Client: The site on the pyrin domain of rat pyrin mixes exposed aromatic and aliphatic side chains with glutamates, lysines and amides. How does an antibody Fv cover the greasy parts while accommodating the charges beside them?

The target is: MANTRVDHLLNTLEELLPYELEKFKFKLHTTSLEKGHSRIPLSLVKMARPIKLTRLLLTYYGEEYAVRLTLQILRATNQRQLAEELHKATGP

The starting Fv is: VH: QVQLVQSGAEVKKPGASVKVSCKGSGYTFTDSYVHWVRQAPGQRLEWIGEILVLLDITKYNQKFKGRVTLTVDISASTAYMELSSLRSEDTAVYYCARTDVESEYRPFDIWGQGTLVTVSS VL: DVVMTQSPLSLPVTPGEPASISCRSSQSLLHRDGINFLNWYLQKPGQSPQLLIYGASNRASGVPDRFSGSGSGTDFTLKISRVEAEDVGVYYCMQHFQYPVTFGQGTKVEIK

Here is the predicted structure of the unmutated complex.
């Protein structure tokens, strides 16, 4: 019933202030990706609101890597509380 | 050294447009926001908007809705602010300022020297 | 829009004396991570603004330790422990917690 990873990703991104979401997008574009993954085109990320950005992350990376990458970026942008909450909600 | 250098003073008539440039040097231009702030005579500082250089993401103060456009030329390390449909109330000094994207506090830590725009008939 | 209110608007001081400037926001500037999105700038006569304090209490590089910032949430204070002649100008607080970014009215510090 519950798609808890998808819901938690969306909720996490919706908690970001507009300026914080821009920093998230910047790091998403610039951070190193695990081998075998393609970078989401900038044209798709630029204007993406949290719901579209969640869909892009899932489409390109699948649930497991989307969560890991989101955690990596949150930590890199000093969103430690959001990262801890997402990590707890999505499990080890 | 890190600096922002703006284009020179402008005198415009009501209804015209003005485009102010802001050239950054001494840092990685694409790792920054450029903000635009103005100050009318005797008035407080007023934020116009910002552009995240690498992603070309803009945010505008709704007060200027439809009249301001922020752009960048990455190859020239230069940001631009264009303000259209000028009015006498737009007479002000226009500043650019930068924030490093890695900054948690958006300090506006480096400011340009300012560009006086005078709107008179 | 978040309204930023400074007090006093004019502050004549004697060199060597302390100065204190208040800034109040119409909404809390405290982020969930414990950071206040409040900065202080000094605009010296004929110059562009320069950063003094960021995050309510952190001195920018090169800013003398006679400047200090404090406060949280909606009430913030800038203190100058001993005013020097070079400290004259207009001091602004700024919030960047929500759009649009807004500034206080400014506090003009001058030598009496």
């Amino acid at each position: 019933m519950a798609n808890t990873r998808v819901d938690h990703l969306l909720n996490t991104l919706e908690e970001l202030l507009p300026y914080e979401l821009e920093k998230f997008k910047f790091k998403l574009h610039t951070t190193s990706l695990e081998k075998g993954h393609s970078r989401i085109p900038l044209s798709l990320v630029k204007m993406a609101r949290p719901i579209k950005l969640t869909r892009l992350l899932l489409t390109y990376y699948g649930e497991e890597y989307a969560v890991r990458l989101t955690l990596q970026i949150l930590r890199a942008t000093n969103q430690r509380q959001l990262a801890e909450e997402l990590h707890k909600a999505t499990g080890p | 050294q890190v600096q922002l250098v703006q284009s020179g003073a402008e005198v415009k008539k009501p209804g015209a447009s003005v485009k102010v440039s802001c050239k950054g040097s001494g840092y990685t231009f694409t790792d920054s926001y450029v903000h635009w702030v103005r100050q009318a005579p005797g008035q407080r500082l007023e934020w116009i908007g910002e552009i995240l250089v690498l992603l070309d993401i803009t945010k505008y103060n709704q007060k200027f809705k439809g009249r301001v456009t922020l752009t960048v030329d990455i190859s020239a390390s230069t940001a631009y602010m264009e303000l259209s449909s000028l009015r006498s109330e737009d007479t002000a000094v226009y500043y650019c300022a930068r924030t490093d994207v890695e900054s948690e506090y958006r300090p506006f830590d480096i400011w340009g020297q300012g560009t006086l725009v005078t709107v008179s008939s | 829009d978040v309204v930023m209110t400074q007090s006093p608007l004019s502050l004549p001081v004697t060199p060597g004396e302390p100065a204190s400037i208040s800034c109040r926001s119409s909404q809390s500037l405290l982020h969930r991570d414990g950071i206040n999105f409040l900065n202080w700038y000094l605009q010296k006569p004929g110059q562009s603004p320069q950063l003094l304090i960021y995050g309510a209490s952190n001195r920018a590089s090169g800013v003398p330790d006679r400047f200090s910032g404090s406060g949280s949430g909606t009430d913030f204070t800038l203190k100058i422990s001993r005013v020097e002649a070079e400290d004259v100008g207009v001091y602004y607080c700024m919030q960047h917690f929500q759009y649009p970014v807004t500034f206080g009215q400014g506090t003009k510090v001058e030598i009496k």

Consultant: The structures and outcomes here are computed rather than measured, so real binding may differ. Numbering is sequential along each chain. Binder residues are marked heavy or light, and all others belong to pyrin. Each step is compared with the best design so far, the reference.

Client: Light Asp33, in CDR-L1, only grazes pyrin's Asn78 and Gln81. What does light D33E do?

Consultant: It is predicted to improve binding and becomes the reference. The glutamate lies against Gln79 and Arg80, forms a salt bridge with Arg80, and hydrogen-bonds to the backbone of Arg80 and Gln81. Its extra methylene probably brings the same charge within reach.

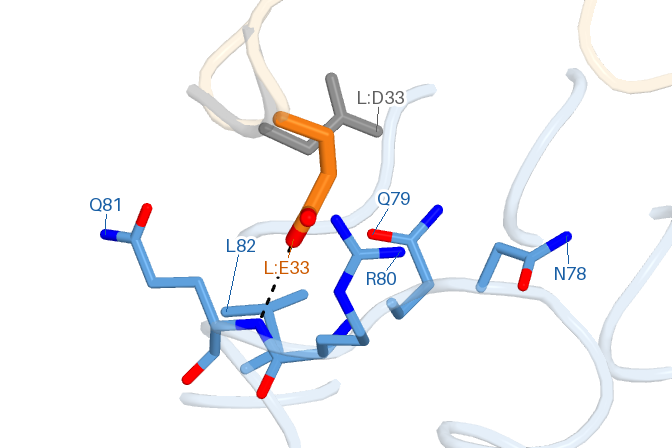
Light D33E beside pyrin Asn78 to Leu82, with the old side chain gray, the new one orange and target residues blue. Only one of the repeated predictions is pictured each time, with dashes for its possible hydrogen bonds; a bond that most other predictions lack is treated as absent in the text.

Client: Light Phe37 rests against pyrin's Tyr19. What about light F37L?

Consultant: Computed binding is about the same, so the reference stays. Leucine still meets Tyr19, which suggests that this contact does not require a ring.

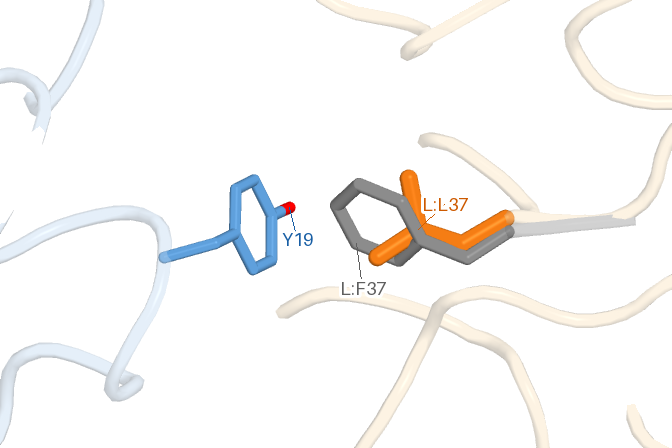
Light F37L beside pyrin Tyr19.

Client: Heavy Leu55, in CDR-H2, sits among Lys25, Phe26, His29 and Leu42 on pyrin's helices. And heavy L55E?

Consultant: That is a large predicted loss, and it is dropped. The binder can no longer be placed reliably. A likely cause is the cost of stripping water from a carboxylate in a largely nonpolar patch.

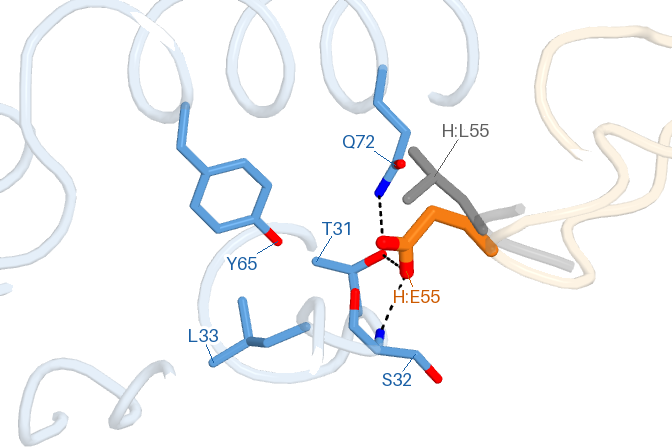
Heavy L55E, with the old binder laid onto the new pose, near pyrin Thr31, Ser32, Leu33, Tyr65 and Gln72.

Client: Take heavy I57D, heavy E102Q and light Y99Q together. The isoleucine contacts Glu22, the glutamate pairs with Lys27 and bonds through its backbone to Lys23, and the tyrosine covers Pro18 and Tyr19.

Consultant: This variant is predicted to bind worse and is set aside. Heavy Asp57 puts a negative charge near Glu22, heavy Gln102 trades its salt bridge for contact with Phe26, and light Gln99 finds no lasting partner. Repulsion, lost charge pairing and lost packing could all contribute.

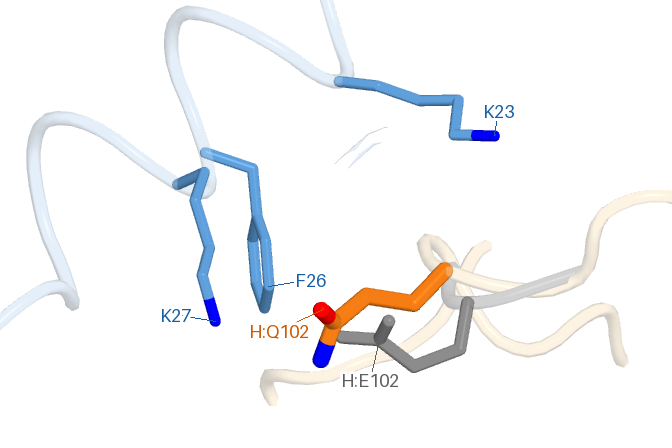
Heavy E102Q with pyrin Lys23, Phe26 and Lys27.

Client: What of heavy E104Q with light F37Y and light H96S? Heavy Glu104 hydrogen-bonds to Asn78, while light Phe37 leans on Tyr19 and light His96 just brushes it.

Consultant: The predicted effect is neutral, and the reference holds. Heavy Gln104 bonds to the backbone of Thr77, light Tyr37 to Tyr19 and Glu20, and the backbone of light Ser96 to Tyr19. These hydrogen bonds may merely replace ones made with water.

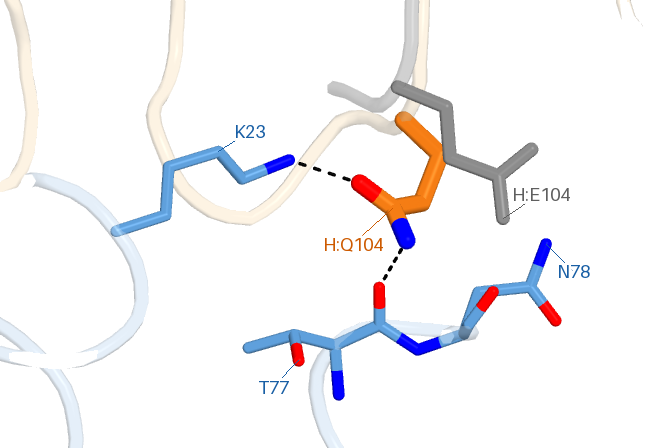
Heavy E104Q with pyrin Lys23, Thr77 and Asn78.

Client: Suppose heavy E104Q, at that Asn78 contact, comes with heavy D31K and light F97L. Heavy Asp31 hardly reaches Phe26, and light Phe97 lies against Leu17.

Consultant: Computed binding goes up, and all three mutations enter the reference. Heavy Lys31 now rests on Phe26 and heavy Gln104 keeps the bond to Asn78, though light Leu97 only skims Leu17 and Tyr19. Lysine's long hydrocarbon stem may suit the ring better than a short acid does, but no mutation can be credited alone.

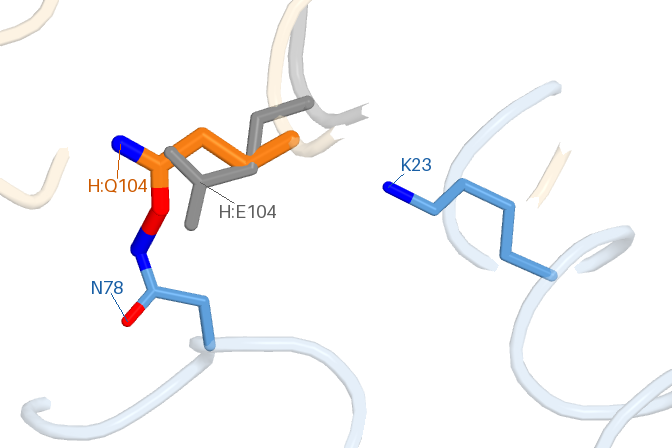
Heavy E104Q with pyrin Lys23 and Asn78.

Client: How about heavy Y33F, heavy E102D and light E33D? Heavy Tyr33 hydrogen-bonds to Glu22, heavy Glu102 pairs with Lys27, and light Glu33 holds the backbone of Arg80 and Gln81.

Consultant: The set is predicted to bind better and becomes the reference. Heavy Phe33 nestles against Tyr19, Glu22 and Lys23, heavy Asp102 keeps the salt bridge, and light Asp33 retains only the Gln81 bond. Broader ring packing may outweigh the lost hydrogen bonds. The light mutation undoes the earlier favorable one, and its own effect here cannot be separated.

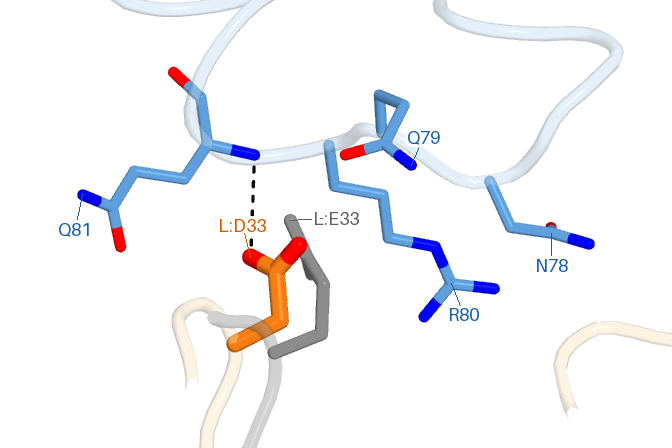
Light E33D beside pyrin Asn78, Gln79, Arg80 and Gln81.

Client: Consider heavy L55Y, heavy R106Y and light D33Q. The leucine occupies the Phe26 patch, the arginine lies along Tyr19, and the aspartate bonds to the Gln81 backbone.

Consultant: Together they are predicted to impair binding severely, and none is kept. The pose is too uncertain to assign new contacts. Tyrosine may be too bulky for the leucine's place, although the other mutations could share the blame.

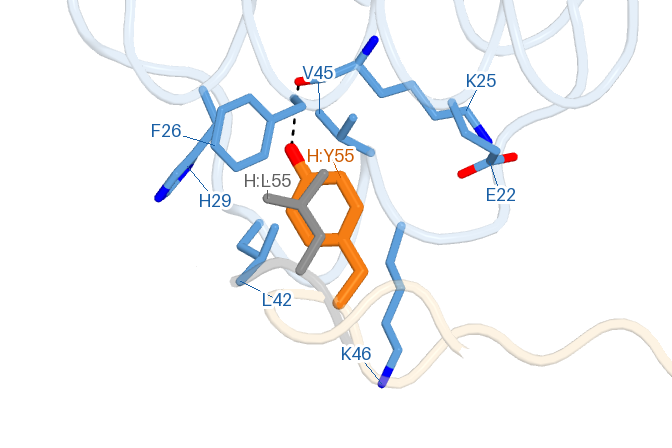
Heavy L55Y among pyrin Lys25, Phe26, His29, Leu42 and their neighbors.

Client: What happens with heavy Q104E, light F37L and light Q98H? Heavy Gln104 contacts Asn78, light Phe37 now just grazes Glu20, and light Gln98 has no consistent partner.

Consultant: The predicted effect is negative, so the reference stands. Heavy Glu104 scarcely meets Asn78, neither new light residue engages pyrin steadily, and light Asp33 loses its Gln81 bond. Since light F37L was tolerated earlier, a preference for an amide beside Asn78 is plausible, but this step does not isolate it.

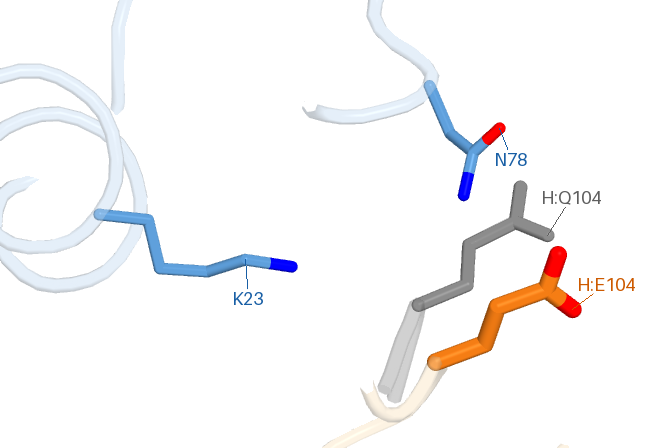
Heavy Q104E with pyrin Lys23 and Asn78.

Client: Heavy Phe33 spans Tyr19, Glu22 and Lys23. How does heavy F33M fare?

Consultant: Computed binding goes down, and phenylalanine stays. Methionine keeps only Tyr19, and heavy Lys31 comes off Phe26. A flexible chain probably covers this surface less well than a flat ring.

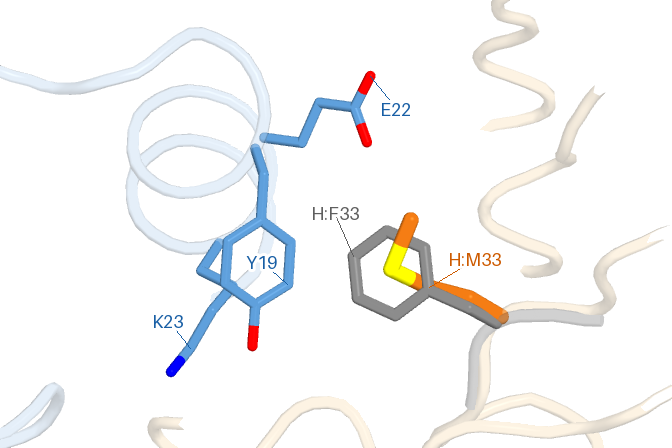
Heavy F33M with pyrin Tyr19, Glu22 and Lys23.

Client: And heavy L55N, heavy R106M and light R32L? The heavy residues cover the Phe26 patch and Tyr19, respectively. Light Arg32 forms a salt bridge with Glu20, bonds to Gln79 and the Glu15 backbone, and touches Gln81 and Leu82.

Consultant: This is predicted to bind far worse and is discarded. No dependable pose emerges. Asparagine is probably too polar for the patch, and leucine cannot reproduce the polar network of light Arg32, but the individual costs are unknown.

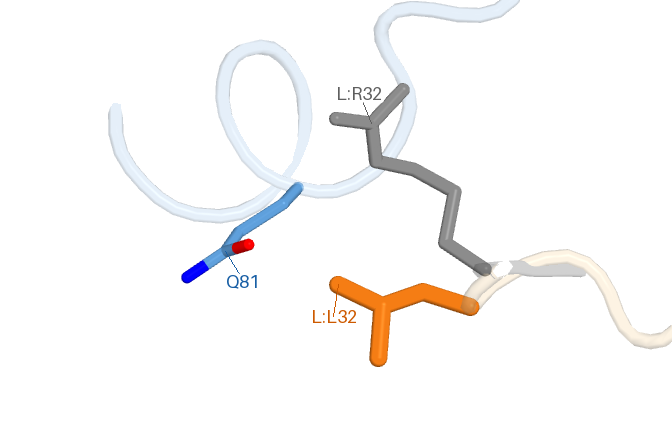
Light R32L near pyrin Gln81, with the old binder laid onto the new pose.

Client: What about heavy D56W, T99F and Y105L? Heavy Asp56 holds Lys46 by a salt bridge and a backbone hydrogen bond, heavy Thr99 brushes Tyr19, and heavy Tyr105 makes no stable contact.

Consultant: They give a predicted loss and are not carried forward. Heavy Trp56 keeps only the backbone bond. Heavy Phe99 reaches Tyr19 and Lys23, but heavy Arg106 loses Tyr19, and heavy Leu105 remains unengaged. The added packing may not repay the missing salt bridge and arginine contact.

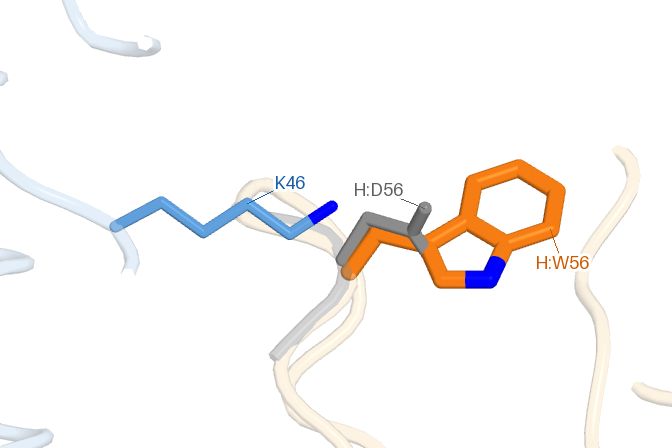
Heavy D56W beside pyrin Lys46.

Client: Heavy Ser103, in CDR-H3, bonds to Lys23 through its backbone. What does heavy S103M do?

Consultant: Predicted binding is essentially unchanged, and the reference keeps serine. Methionine makes the same bond, as one might expect when the main chain does the work.

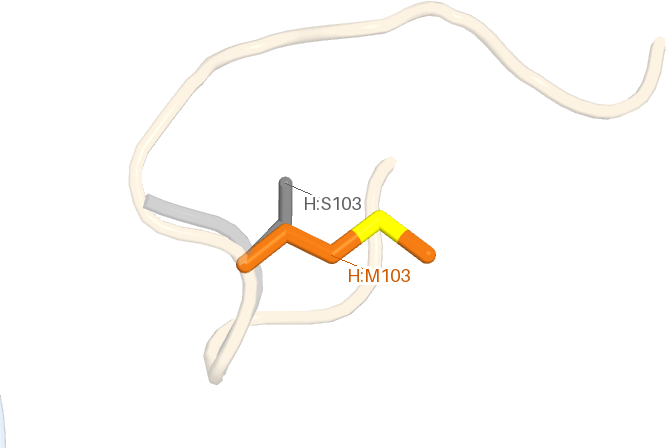
Heavy S103M, with no pyrin residue close enough to be drawn.

Client: Back at the ring against Tyr19, Glu22 and Lys23, what of heavy F33H?

Consultant: It is predicted to impair binding and is left out. Histidine touches Tyr19 and hydrogen-bonds to Glu22, but gives up the packing against Glu22 and Lys23. Taken with tyrosine and methionine, this suggests that broad nonpolar coverage matters more here than a bond to Glu22.

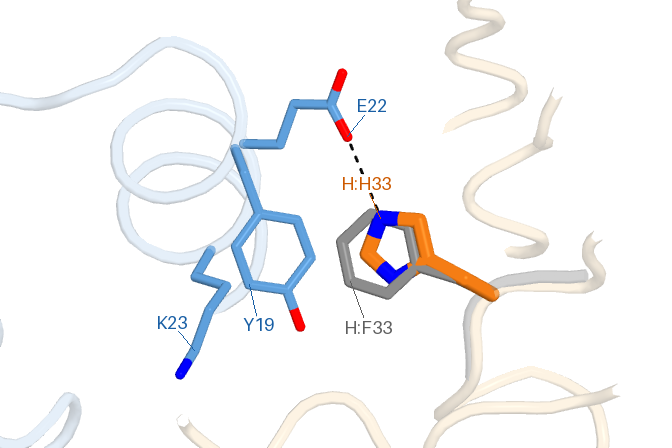
Heavy F33H with pyrin Tyr19, Glu22 and Lys23.

Client: In CDR-H2, both heavy Leu54 and heavy Leu55 contact Phe26 and His29, while heavy Ile57 meets Glu22 and Lys46. How do heavy L54Y, L55Y and I57N fare together?

Consultant: Computed binding goes down sharply, so the reference is unchanged. All three do form hydrogen bonds: heavy Tyr54 to His29, heavy Tyr55 to the Lys25 and Phe26 backbone, and heavy Asn57 to Glu22 and the Lys46 backbone. Heavy Leu52 loses Phe26 and heavy Phe33 loses Lys23, so the larger rings may disturb the fit, but the contacts do not explain a loss this large.

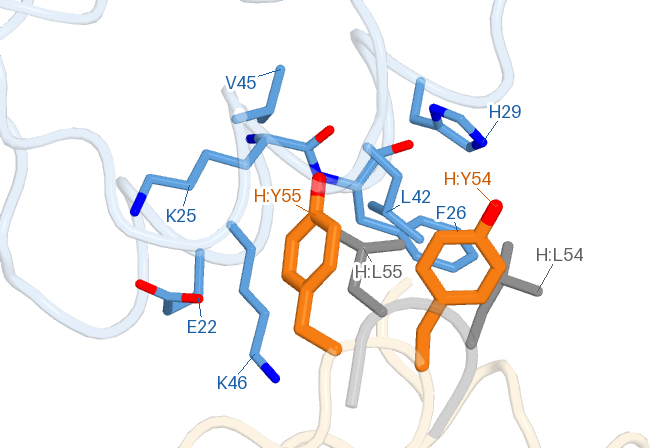
Heavy L55Y and L54Y among pyrin Glu22, Lys25, Phe26, His29, Leu42, Val45 and Lys46.

Client: Light Tyr99, in CDR-L3, rests on Pro18. And light Y99H?

Consultant: Computed binding stays about level, and tyrosine is retained. Histidine only skims Pro18, while light Asp33 gains contacts with Arg80 and Gln81. Either the proline contact matters little or those gains offset it.

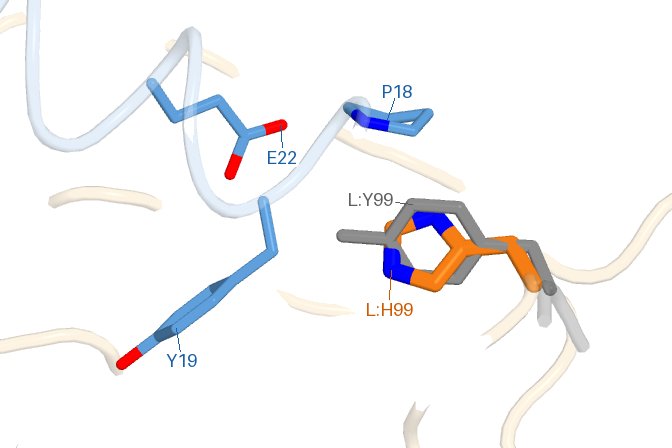
Light Y99H with pyrin Pro18, Tyr19 and Glu22.

Client: Which design is best overall?

Consultant: The reference from the seventh step, which is predicted to bind far better than the start, with a confidently modelled interface. It carries heavy D31K, Y33F, E102D and E104Q, plus light F97L. Light position 33 is back to aspartate.

Its sequence is: VH: QVQLVQSGAEVKKPGASVKVSCKGSGYTFTKSFVHWVRQAPGQRLEWIGEILVLLDITKYNQKFKGRVTLTVDISASTAYMELSSLRSEDTAVYYCARTDVDSQYRPFDIWGQGTLVTVSS VL: DVVMTQSPLSLPVTPGEPASISCRSSQSLLHRDGINFLNWYLQKPGQSPQLLIYGASNRASGVPDRFSGSGSGTDFTLKISRVEAEDVGVYYCMQHLQYPVTFGQGTKVEIK

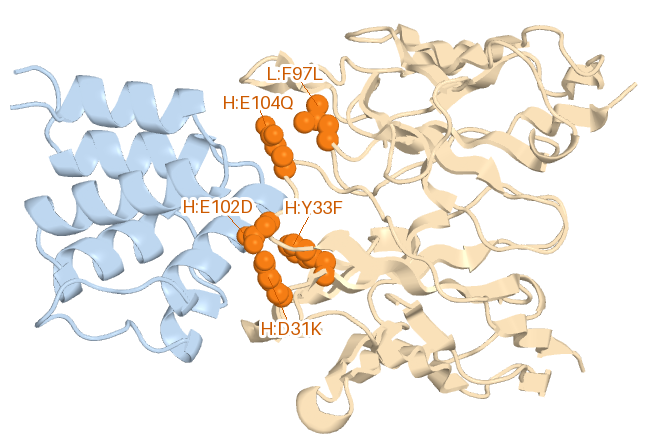
The final complex, with pyrin pale blue, the binder pale orange and side chains that differ from the start as orange spheres.

Client: So what does this target want from a binder?

Consultant: The predictions favor a nonpolar center. The clearest cases are leucine at heavy 55, joined by heavy Leu52 and heavy Leu54 around pyrin's Phe26, and phenylalanine at heavy 33, across Tyr19, Glu22 and Lys23.

Around that center, they favor matched charges: acids at heavy 56 and 102 for Lys46 and Lys27, and arginine at light 32 for Glu20. The favored design also has long side chains at heavy 31 and 106 against Phe26 and Tyr19, and an amide at heavy 104 beside Asn78. All these outer preferences rest on grouped mutations. An acid at light 33 suits the Arg80 and Gln81 edge, with glutamate ahead when compared alone, while light 37, light 99 and heavy 103 tolerate some change.

The predictions argue against charged, polar or bulky replacements for heavy Leu55, flexible or polar ones for heavy Phe33 and, less certainly, another acid beside Glu22. They give no support to trading well-fitted nonpolar packing for extra hydrogen bonds.